# Fitting a Helical Minibinder to a GntR Family Regulator

A tryptophan on one of the target's helices marked our site, with a tyrosine, a leucine and several charged residues around it. The target was a GntR family transcriptional regulator from Planococcaceae, possibly just one domain of it, and the binder had 65 residues. Every structure and binding effect here was computed, not measured.

Target sequence: MLDPTRTEPIYIQMAQWLEDEILSGRLQEEDKLYSQNQLAELFQVNPATAGKALTYLMDNGIAYSKRGRGTFVQQGALKELRRERSGTMLDTLLEQLVEQAKLLELSKEDVIERFERQFDGRGERDD

Starting binder: SAARRRLRREYAALIRAGPGEDEFIRRFARLARSVLAEDGSPGTEELVRELLDEGHNYYQRRARQ

Here is the predicted structure of the unmutated complex.
């Protein structure tokens, strides 16, 4: 679940784990998030580190706190996460794809065709 | 794998025991660590995540009733 070989702090990795739960639909907007103590138990970190992860989500508008009731997924979090992830991760992957395509002398049309097959799920089709 | 079969079996037993949410999390976290120590493969990590989500959703639904 956490990877100590990554350069990102552990609490960022925990926050990203929670964001993935939201992006996948496993945690829905307005759902109660795991408590600080539950996260500490799940990830075997001290509660202060788990608290930093929750605070990070709140600072980025992904979560909010109800006093005495816990931390909840912010309404609009899914849209914000999708916007943020497409602006950073997708662009990086596209750069790598273009670089490899040029090295392999693939045409733009070849790359587009391959993308459409995977995006449409045609890789599951039996030929 | 034997580890994944143990995880499924013990998860089912944990749910049947009917613990509160905090007890469920504590016992599931211990189980998951034990299973991952034997089999840390991506497939086992995915199963751990799947069962954790299932349990969390179960308790969230009960809290809303």
């Amino acid at each position: 679940m956490l990877d100590p070989t990554r350069t990102e702090p552990i609490y960022i990795q925990m926050a990203q784990w929670l964001e993935d739960e939201i992006l996948s639909g496993r945690l829905q907007e307005e759902d109660k998030l795991y408590s600080q103590n539950q996260l500490a138990e799940l990830f075997q970190v001290n509660p202060a580190t788990a608290g930093k992860a929750l605070t990070y989500l709140m600072d980025n508008g992904i979560a909010y706190s109800k006093r005495g009731r816990g931390t909840f997924v912010q309404q609009g979090a899914l849209k914000e996460l999708r916007r943020e992830r497409s602006g950073t991760m997708l662009d990086t992957l596209l750069e790598q794809l273009v670089e490899q395509a040029k090295l392999l002398e693939l045409s733009k049309e070849d790359v587009i065709e391959r993308f459409e097959r995977q995006f449409d799920g045609r890789g599951e089709r039996d030929d | 794998s034997a580890a994944r079969r143990r995880l499924r079996r013990e998860y089912a037993a944990l749910i049947r025991a009917g613990p509160g949410e905090d007890e469920f999390i504590r016992r599931f976290a211990r189980l998951a660590r034990s299973v991952l120590a034997e089999d840390g493969s991506p497939g086992t990590e995915e199963l751990v995540r799947e069962l954790l989500d299932e349990g969390h959703n179960y308790y969230q639904r009960r809290a809303r009733q």

The binder's second helix lay along target Gln38, Glu41 and Leu42, while its third crossed target Trp17, Tyr34 and Arg26. Each variant was built on the best design so far, the baseline, and compared with it.

## 1. Positions 33 and 52

With glutamine in place of binder Arg33 and isoleucine in place of Leu52, the predicted effect on binding was unfavorable. Arg33 had hydrogen-bonded to the backbone of target Glu41, and Leu52 had rested against target Trp17, Tyr34 and Leu42. The variant could not be placed reliably, so neither change could be singled out. The starting design remained the baseline.

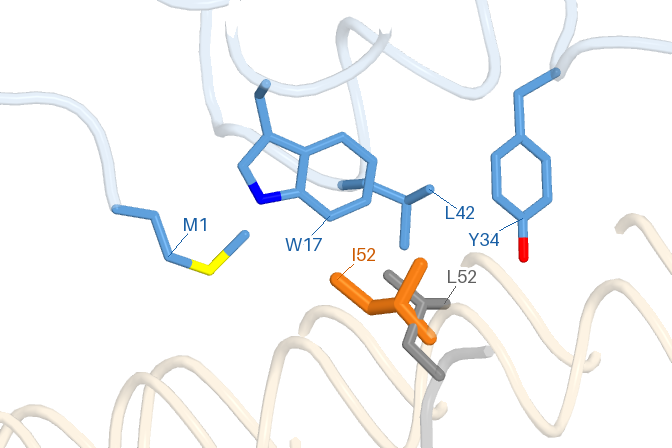
Isoleucine in place of binder Leu52 near target Trp17, Tyr34 and Leu42, with the old side chain gray, the new one orange and target residues blue. Dashes in these pictures mark polar contacts in a single prediction; the text goes by what most predictions agree on, which may be fewer bonds.

## 2. Positions 45 and 52

Arginine in place of binder Glu45, together with isoleucine in place of Leu52, weakened the modelled interface. Glu45 had made no lasting contact with the target, and again no dependable binding geometry emerged. The shared isoleucine was a suspect, but it had not been tested alone. The baseline stood.

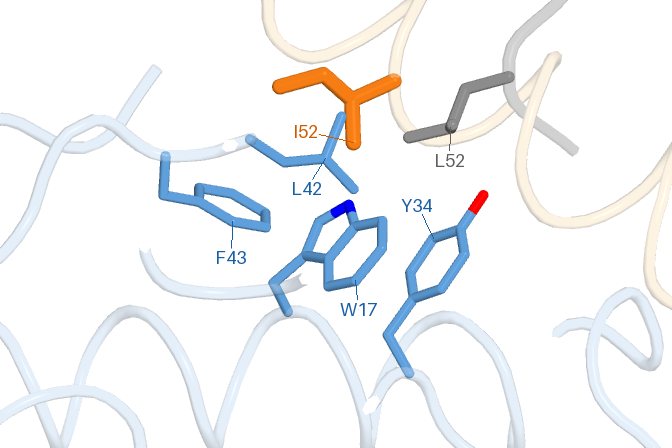
Isoleucine in place of binder Leu52, with target Trp17, Tyr34, Leu42 and Phe43.

## 3. Positions 27 and 57

For glutamate in place of binder Arg27 and arginine in place of Asn57, the computed outcome was an improvement. Position 27 had no persistent target contact before or after. Asn57 had only grazed target Arg26, whereas the longer arginine hydrogen-bonded to its backbone. A salt bridge from binder Arg64 to target Asp31 disappeared. The new bond may have helped, but the credit belonged to the pair, and both changes entered the baseline.

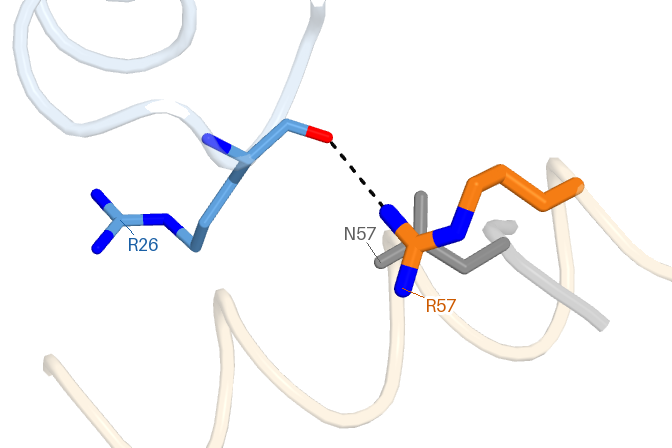
Arginine in place of binder Asn57, beside target Arg26.

## 4. Position 52

Isoleucine in place of binder Leu52, now alone, had an unfavorable predicted effect on binding and was dropped. It still touched target Trp17, Tyr34 and Leu42, and even added a backbone hydrogen bond to Tyr34, so the contacts did not explain the loss. Isoleucine branches closer to the backbone than leucine, and that shape may have fitted less comfortably.

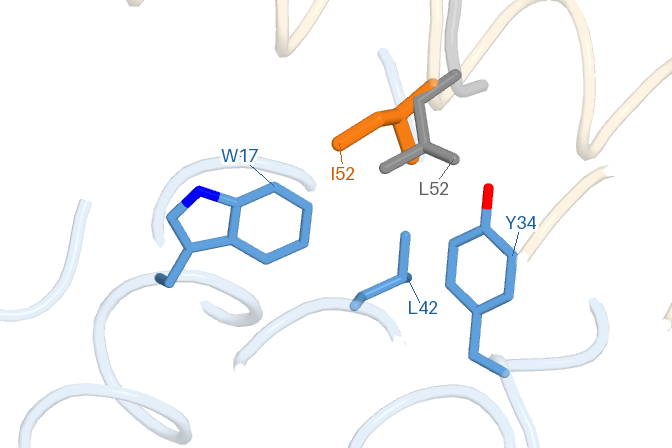
Isoleucine in place of binder Leu52, among target Trp17, Tyr34 and Leu42.

## 5. Position 53

The model indicated that glutamine in place of binder Asp53 greatly strengthened the interface. The aspartate had formed a salt bridge with target Arg26 and a hydrogen bond to Tyr34, but it also sat near the negative charge of target Glu21. Glutamine kept only the packing against Arg26. Removing the repulsion apparently outweighed losing both polar bonds, and this variant became the baseline.

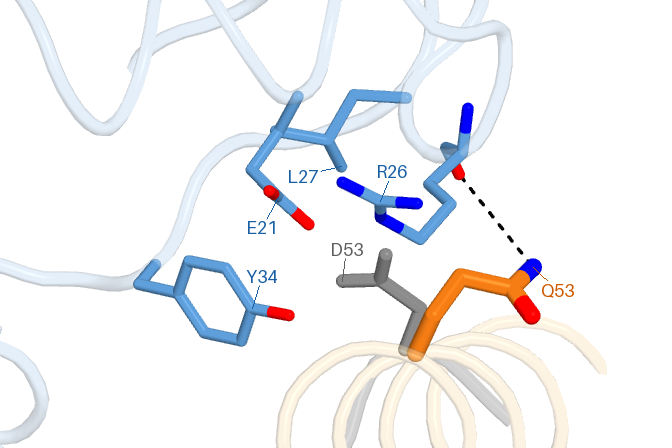
Glutamine in place of binder Asp53, with target Glu21, Arg26, Leu27 and Tyr34.

## 6. Position 49

For leucine in place of binder Arg49, the expected result was a large loss of binding, and we kept the arginine. It had lain against target Trp17, Glu21 and Arg26, forming a salt bridge with Glu21 despite the nearby positive charge of Arg26. Leucine still met Trp17 and Arg26 but lost Glu21, suggesting that the bridge was worth more than the repulsion cost.

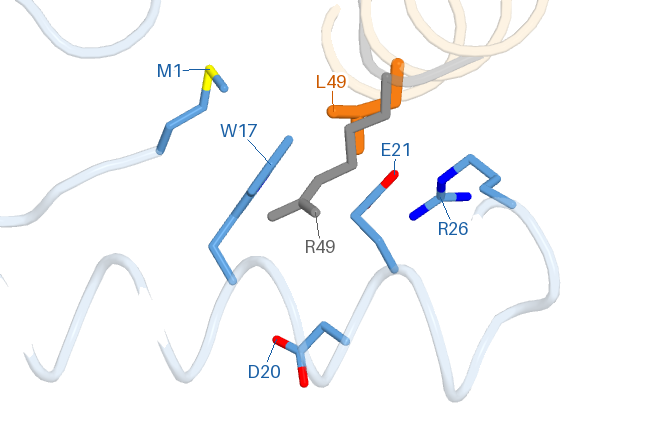
Leucine in place of binder Arg49, near target Trp17, Glu21 and Arg26.

## 7. Position 33

The predicted effect of lysine in place of binder Arg33 was unfavorable, leaving the baseline as it was. Arginine had bonded to the backbone of target Glu41 and leaned on Gln44, while lysine held no stable contact. Since both are positive, arginine's reach and broad hydrogen-bonding tip probably mattered more than charge alone.

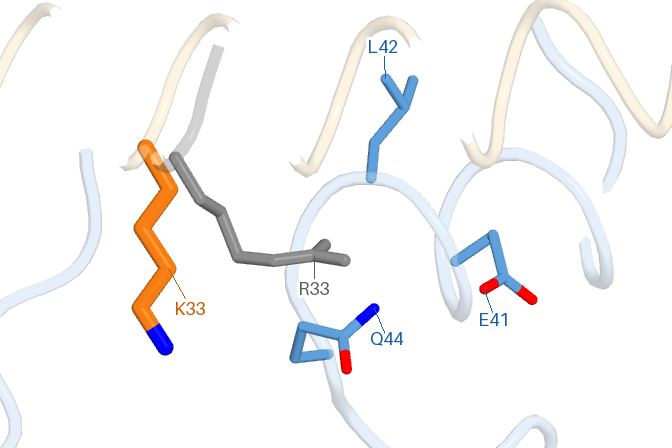
Lysine in place of binder Arg33, with target Glu41, Leu42 and Gln44.

## 8. Position 56

Phenylalanine in place of binder His56 left the modelled interface about as strong as before. It gave up histidine's hydrogen bond to the backbone of target Lys32, kept the contact with Tyr34 and added one with Leu33. Elsewhere, binder Asp22, Ile25 and Gln53 gained contacts. These gains seemed to offset the lost bond, and histidine stayed.

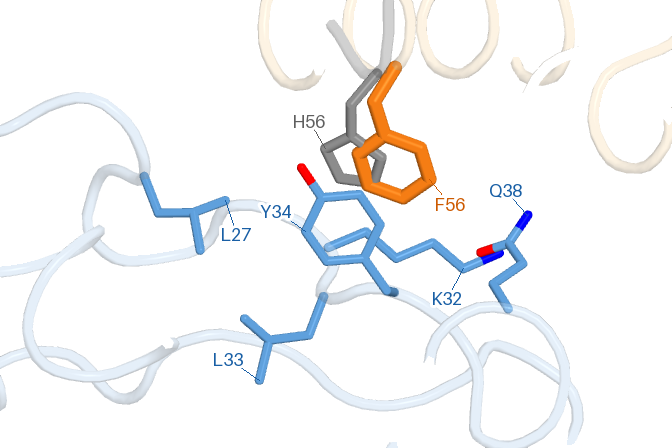
Phenylalanine in place of binder His56, beside target Lys32, Leu33 and Tyr34.

## 9. Position 52

With tyrosine in place of binder Leu52, predicted engagement of the target fell sharply, and the variant was set aside. Leucine had nestled among target Trp17, Tyr34 and Leu42, but the tyrosine variant yielded no trustworthy complex. Taken with the isoleucine result, this suggested a hydrophobic patch particular about shape, with little room for a large ring.

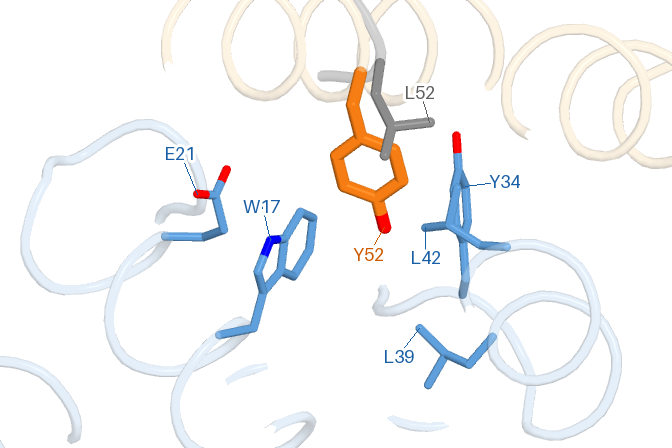
Tyrosine in place of binder Leu52, with target Trp17, Tyr34 and Leu42.

## 10. Position 29

Proline in place of binder Ala29 had a strongly unfavorable computed effect on binding and was discarded. Both residues touched target Leu42, and binder Gln53 and Arg57 even gained contacts, so the contacts offered no explanation. Proline lacks the backbone hydrogen a helix needs, and its ring may have distorted the second helix where it approached the target.

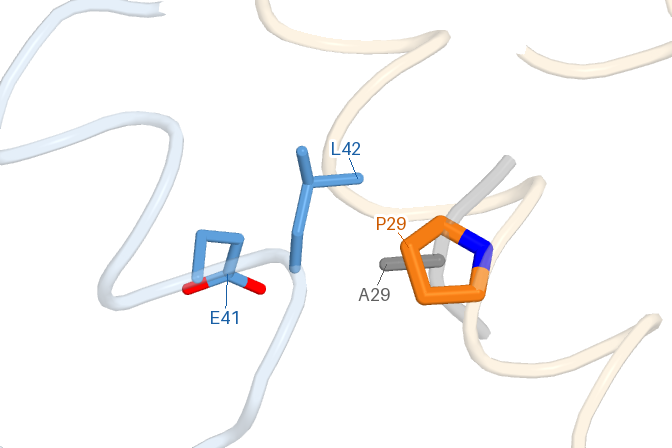
Proline in place of binder Ala29, facing target Glu41 and Leu42.

## 11. Position 33

According to the model, proline in place of binder Arg33 weakened the interface, so the baseline held. The links to target Glu41 and Gln44 vanished, as with lysine. Binder Arg26 also left target Glu41, and binder Ala29 left Leu42. New contacts from binder Glu21, Ile25 and Gln53 evidently did not compensate.

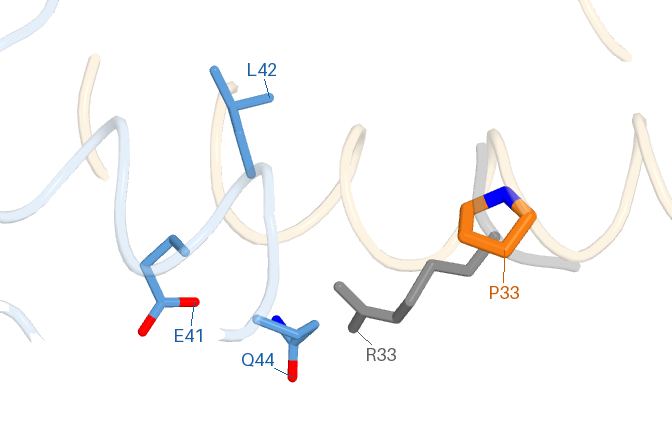
Proline in place of binder Arg33, near target Glu41, Leu42 and Gln44.

## 12. Position 49

The computed outcome of valine in place of binder Arg49 was a large loss. The short side chain touched only target Arg26, giving up both Trp17 and the salt bridge to Glu21. Binder Gln53 picked up hydrogen bonds to target Glu21 and Tyr34, while binder Arg33 lost its bond to Glu41. Neutral bonding seemed a poor substitute for the charge pair, and Arg49 remained.

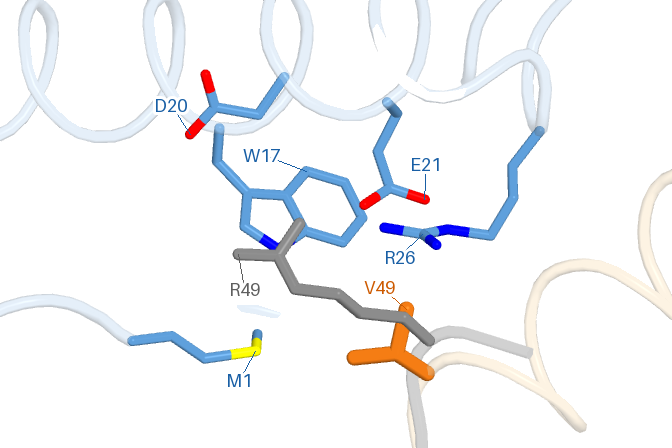
Valine in place of binder Arg49, with target Trp17, Glu21 and Arg26.

## 13. Positions 26 and 49

With glycine in place of binder Arg26 and leucine in place of Arg49, the predicted effect was strongly unfavorable. Binder Arg26 had lain against target Glu41, and Arg49 had paired with target Glu21. No reliable complex emerged. Glycine can loosen a helix, but the leucine had been very costly alone, so glycine's share was unclear. Neither was kept.

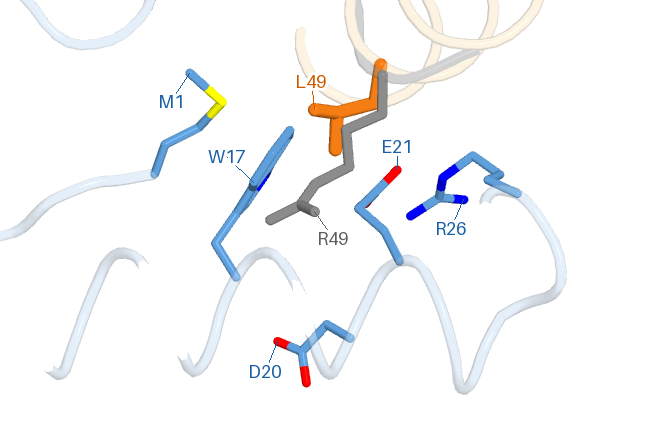
Leucine in place of binder Arg49, shown with target Trp17, Glu21 and Arg26.

## 14. Position 21

Threonine in place of the binder's own Glu21 weakened the modelled interface and was not adopted. The glutamate had hydrogen-bonded to target Gln38, which threonine merely brushed, probably because it was too short. Extra contacts from binder Ile25 and Gln53 did not make up the difference.

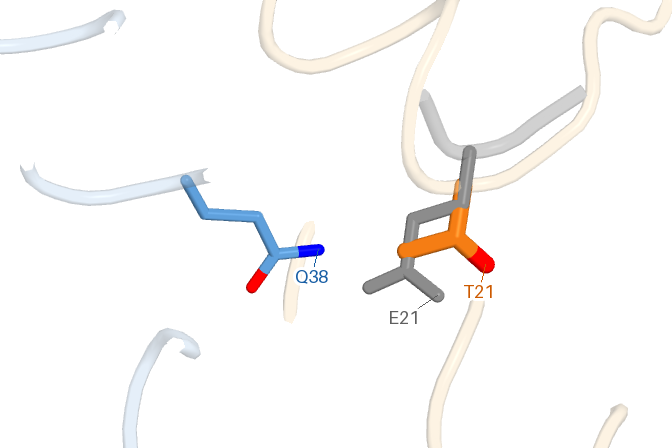
Threonine in place of binder Glu21, beside target Gln38.

## 15. Position 29

For valine in place of binder Ala29, the expected outcome was a large loss, and alanine stayed. Valine touched target Glu41 as well as Leu42, but binder Ile25 lost target Gln38, Arg33 lost its bond to Glu41, and Arg49 no longer packed against target Glu21. Like proline, valine is bulkier than alanine and less suited to helices, and it may have wedged the surfaces apart.

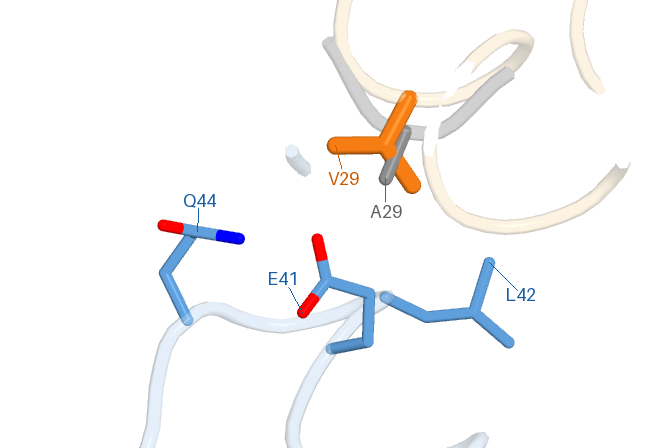
Valine in place of binder Ala29, with target Glu41, Leu42 and Gln44.

## 16. Position 53

Alanine in place of binder Gln53 had a favorable predicted effect on binding and joined the baseline. Both residues simply rested against target Arg26, so the contacts did not account for the gain. Alanine kept the position neutral, favors helices and has no flexible side chain to immobilize, any of which may have suited this spot.

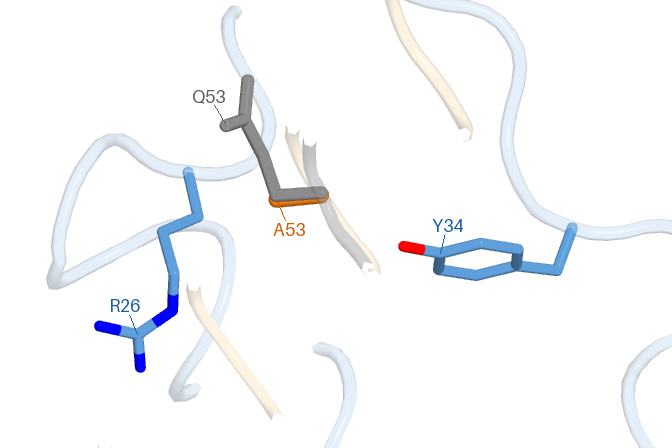
Alanine in place of binder Gln53, near target Arg26 and Tyr34.

## 17. Position 49

Valine in place of binder Arg49, tried on the new baseline, greatly weakened the modelled interface and was dropped. Once more it retained only target Arg26, losing Trp17 and the salt bridge to Glu21. The need for arginine seemed to hold whether glutamine or alanine sat one helical turn away.

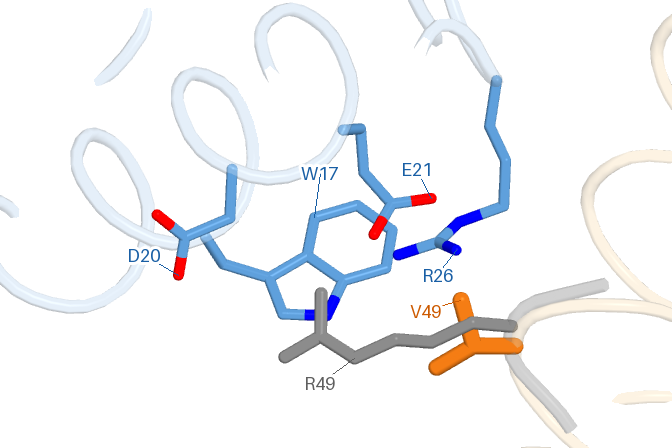
Valine in place of binder Arg49, among target Trp17, Asp20, Glu21 and Arg26.

## 18. Positions 21 and 49

For histidine in place of binder Glu21 and phenylalanine in place of Arg49, the predicted outcome was a loss. Histidine scarcely reached target Gln38, although binder Asp22 gained a hydrogen bond there. Phenylalanine covered target Met1, Trp17 and Arg26 but could not form the salt bridge to target Glu21. The setback was smaller than with leucine or valine, perhaps through aromatic packing, though the two changes could not be separated. The baseline stood.

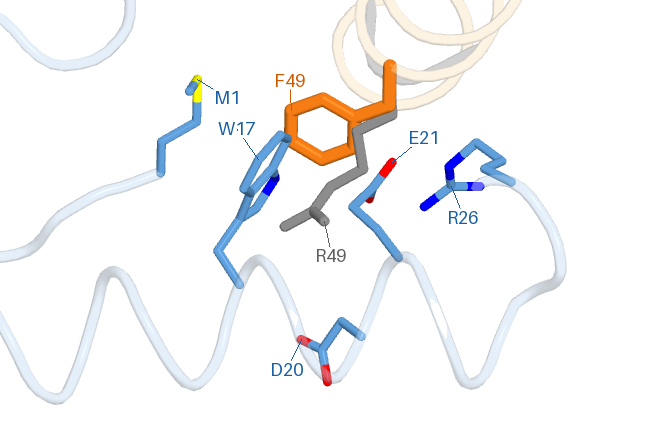
Phenylalanine in place of binder Arg49, with target Met1, Trp17, Glu21 and Arg26.

## What the target asked of a binder

Variant 16 was the best overall, with a confidently modelled interface and far better predicted binding than the start. It carried glutamate in place of Arg27, alanine in place of Asp53 and arginine in place of Asn57.

Final binder: SAARRRLRREYAALIRAGPGEDEFIREFARLARSVLAEDGSPGTEELVRELLAEGHRYYQRRARQ

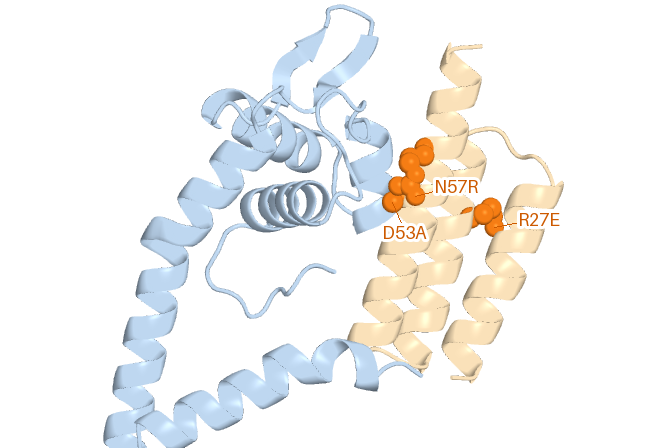
The final complex, with the target pale blue, the binder pale orange and side chains that differ from the start as orange spheres.

On the binder's third helix, the predictions favored leucine at 52 against target Trp17, Tyr34 and Leu42, and arginine at 49, lying along Trp17 and pairing with target Glu21. Position 53 did best small and neutral, while 56 accepted either histidine or phenylalanine against target Tyr34. Glu27 and Arg57 were supported only as a pair.

On the second helix, they favored alanine at 29 against target Leu42, glutamate at 21 reaching target Gln38, and arginine at 33, which bonded to target Gln44 in the final model. They argued against proline at 29 or 33, lysine at 33, extra bulk at 29, isoleucine or tyrosine at 52, a hydrophobic replacement at 49, and a negative charge at 53 beside the target's Glu21.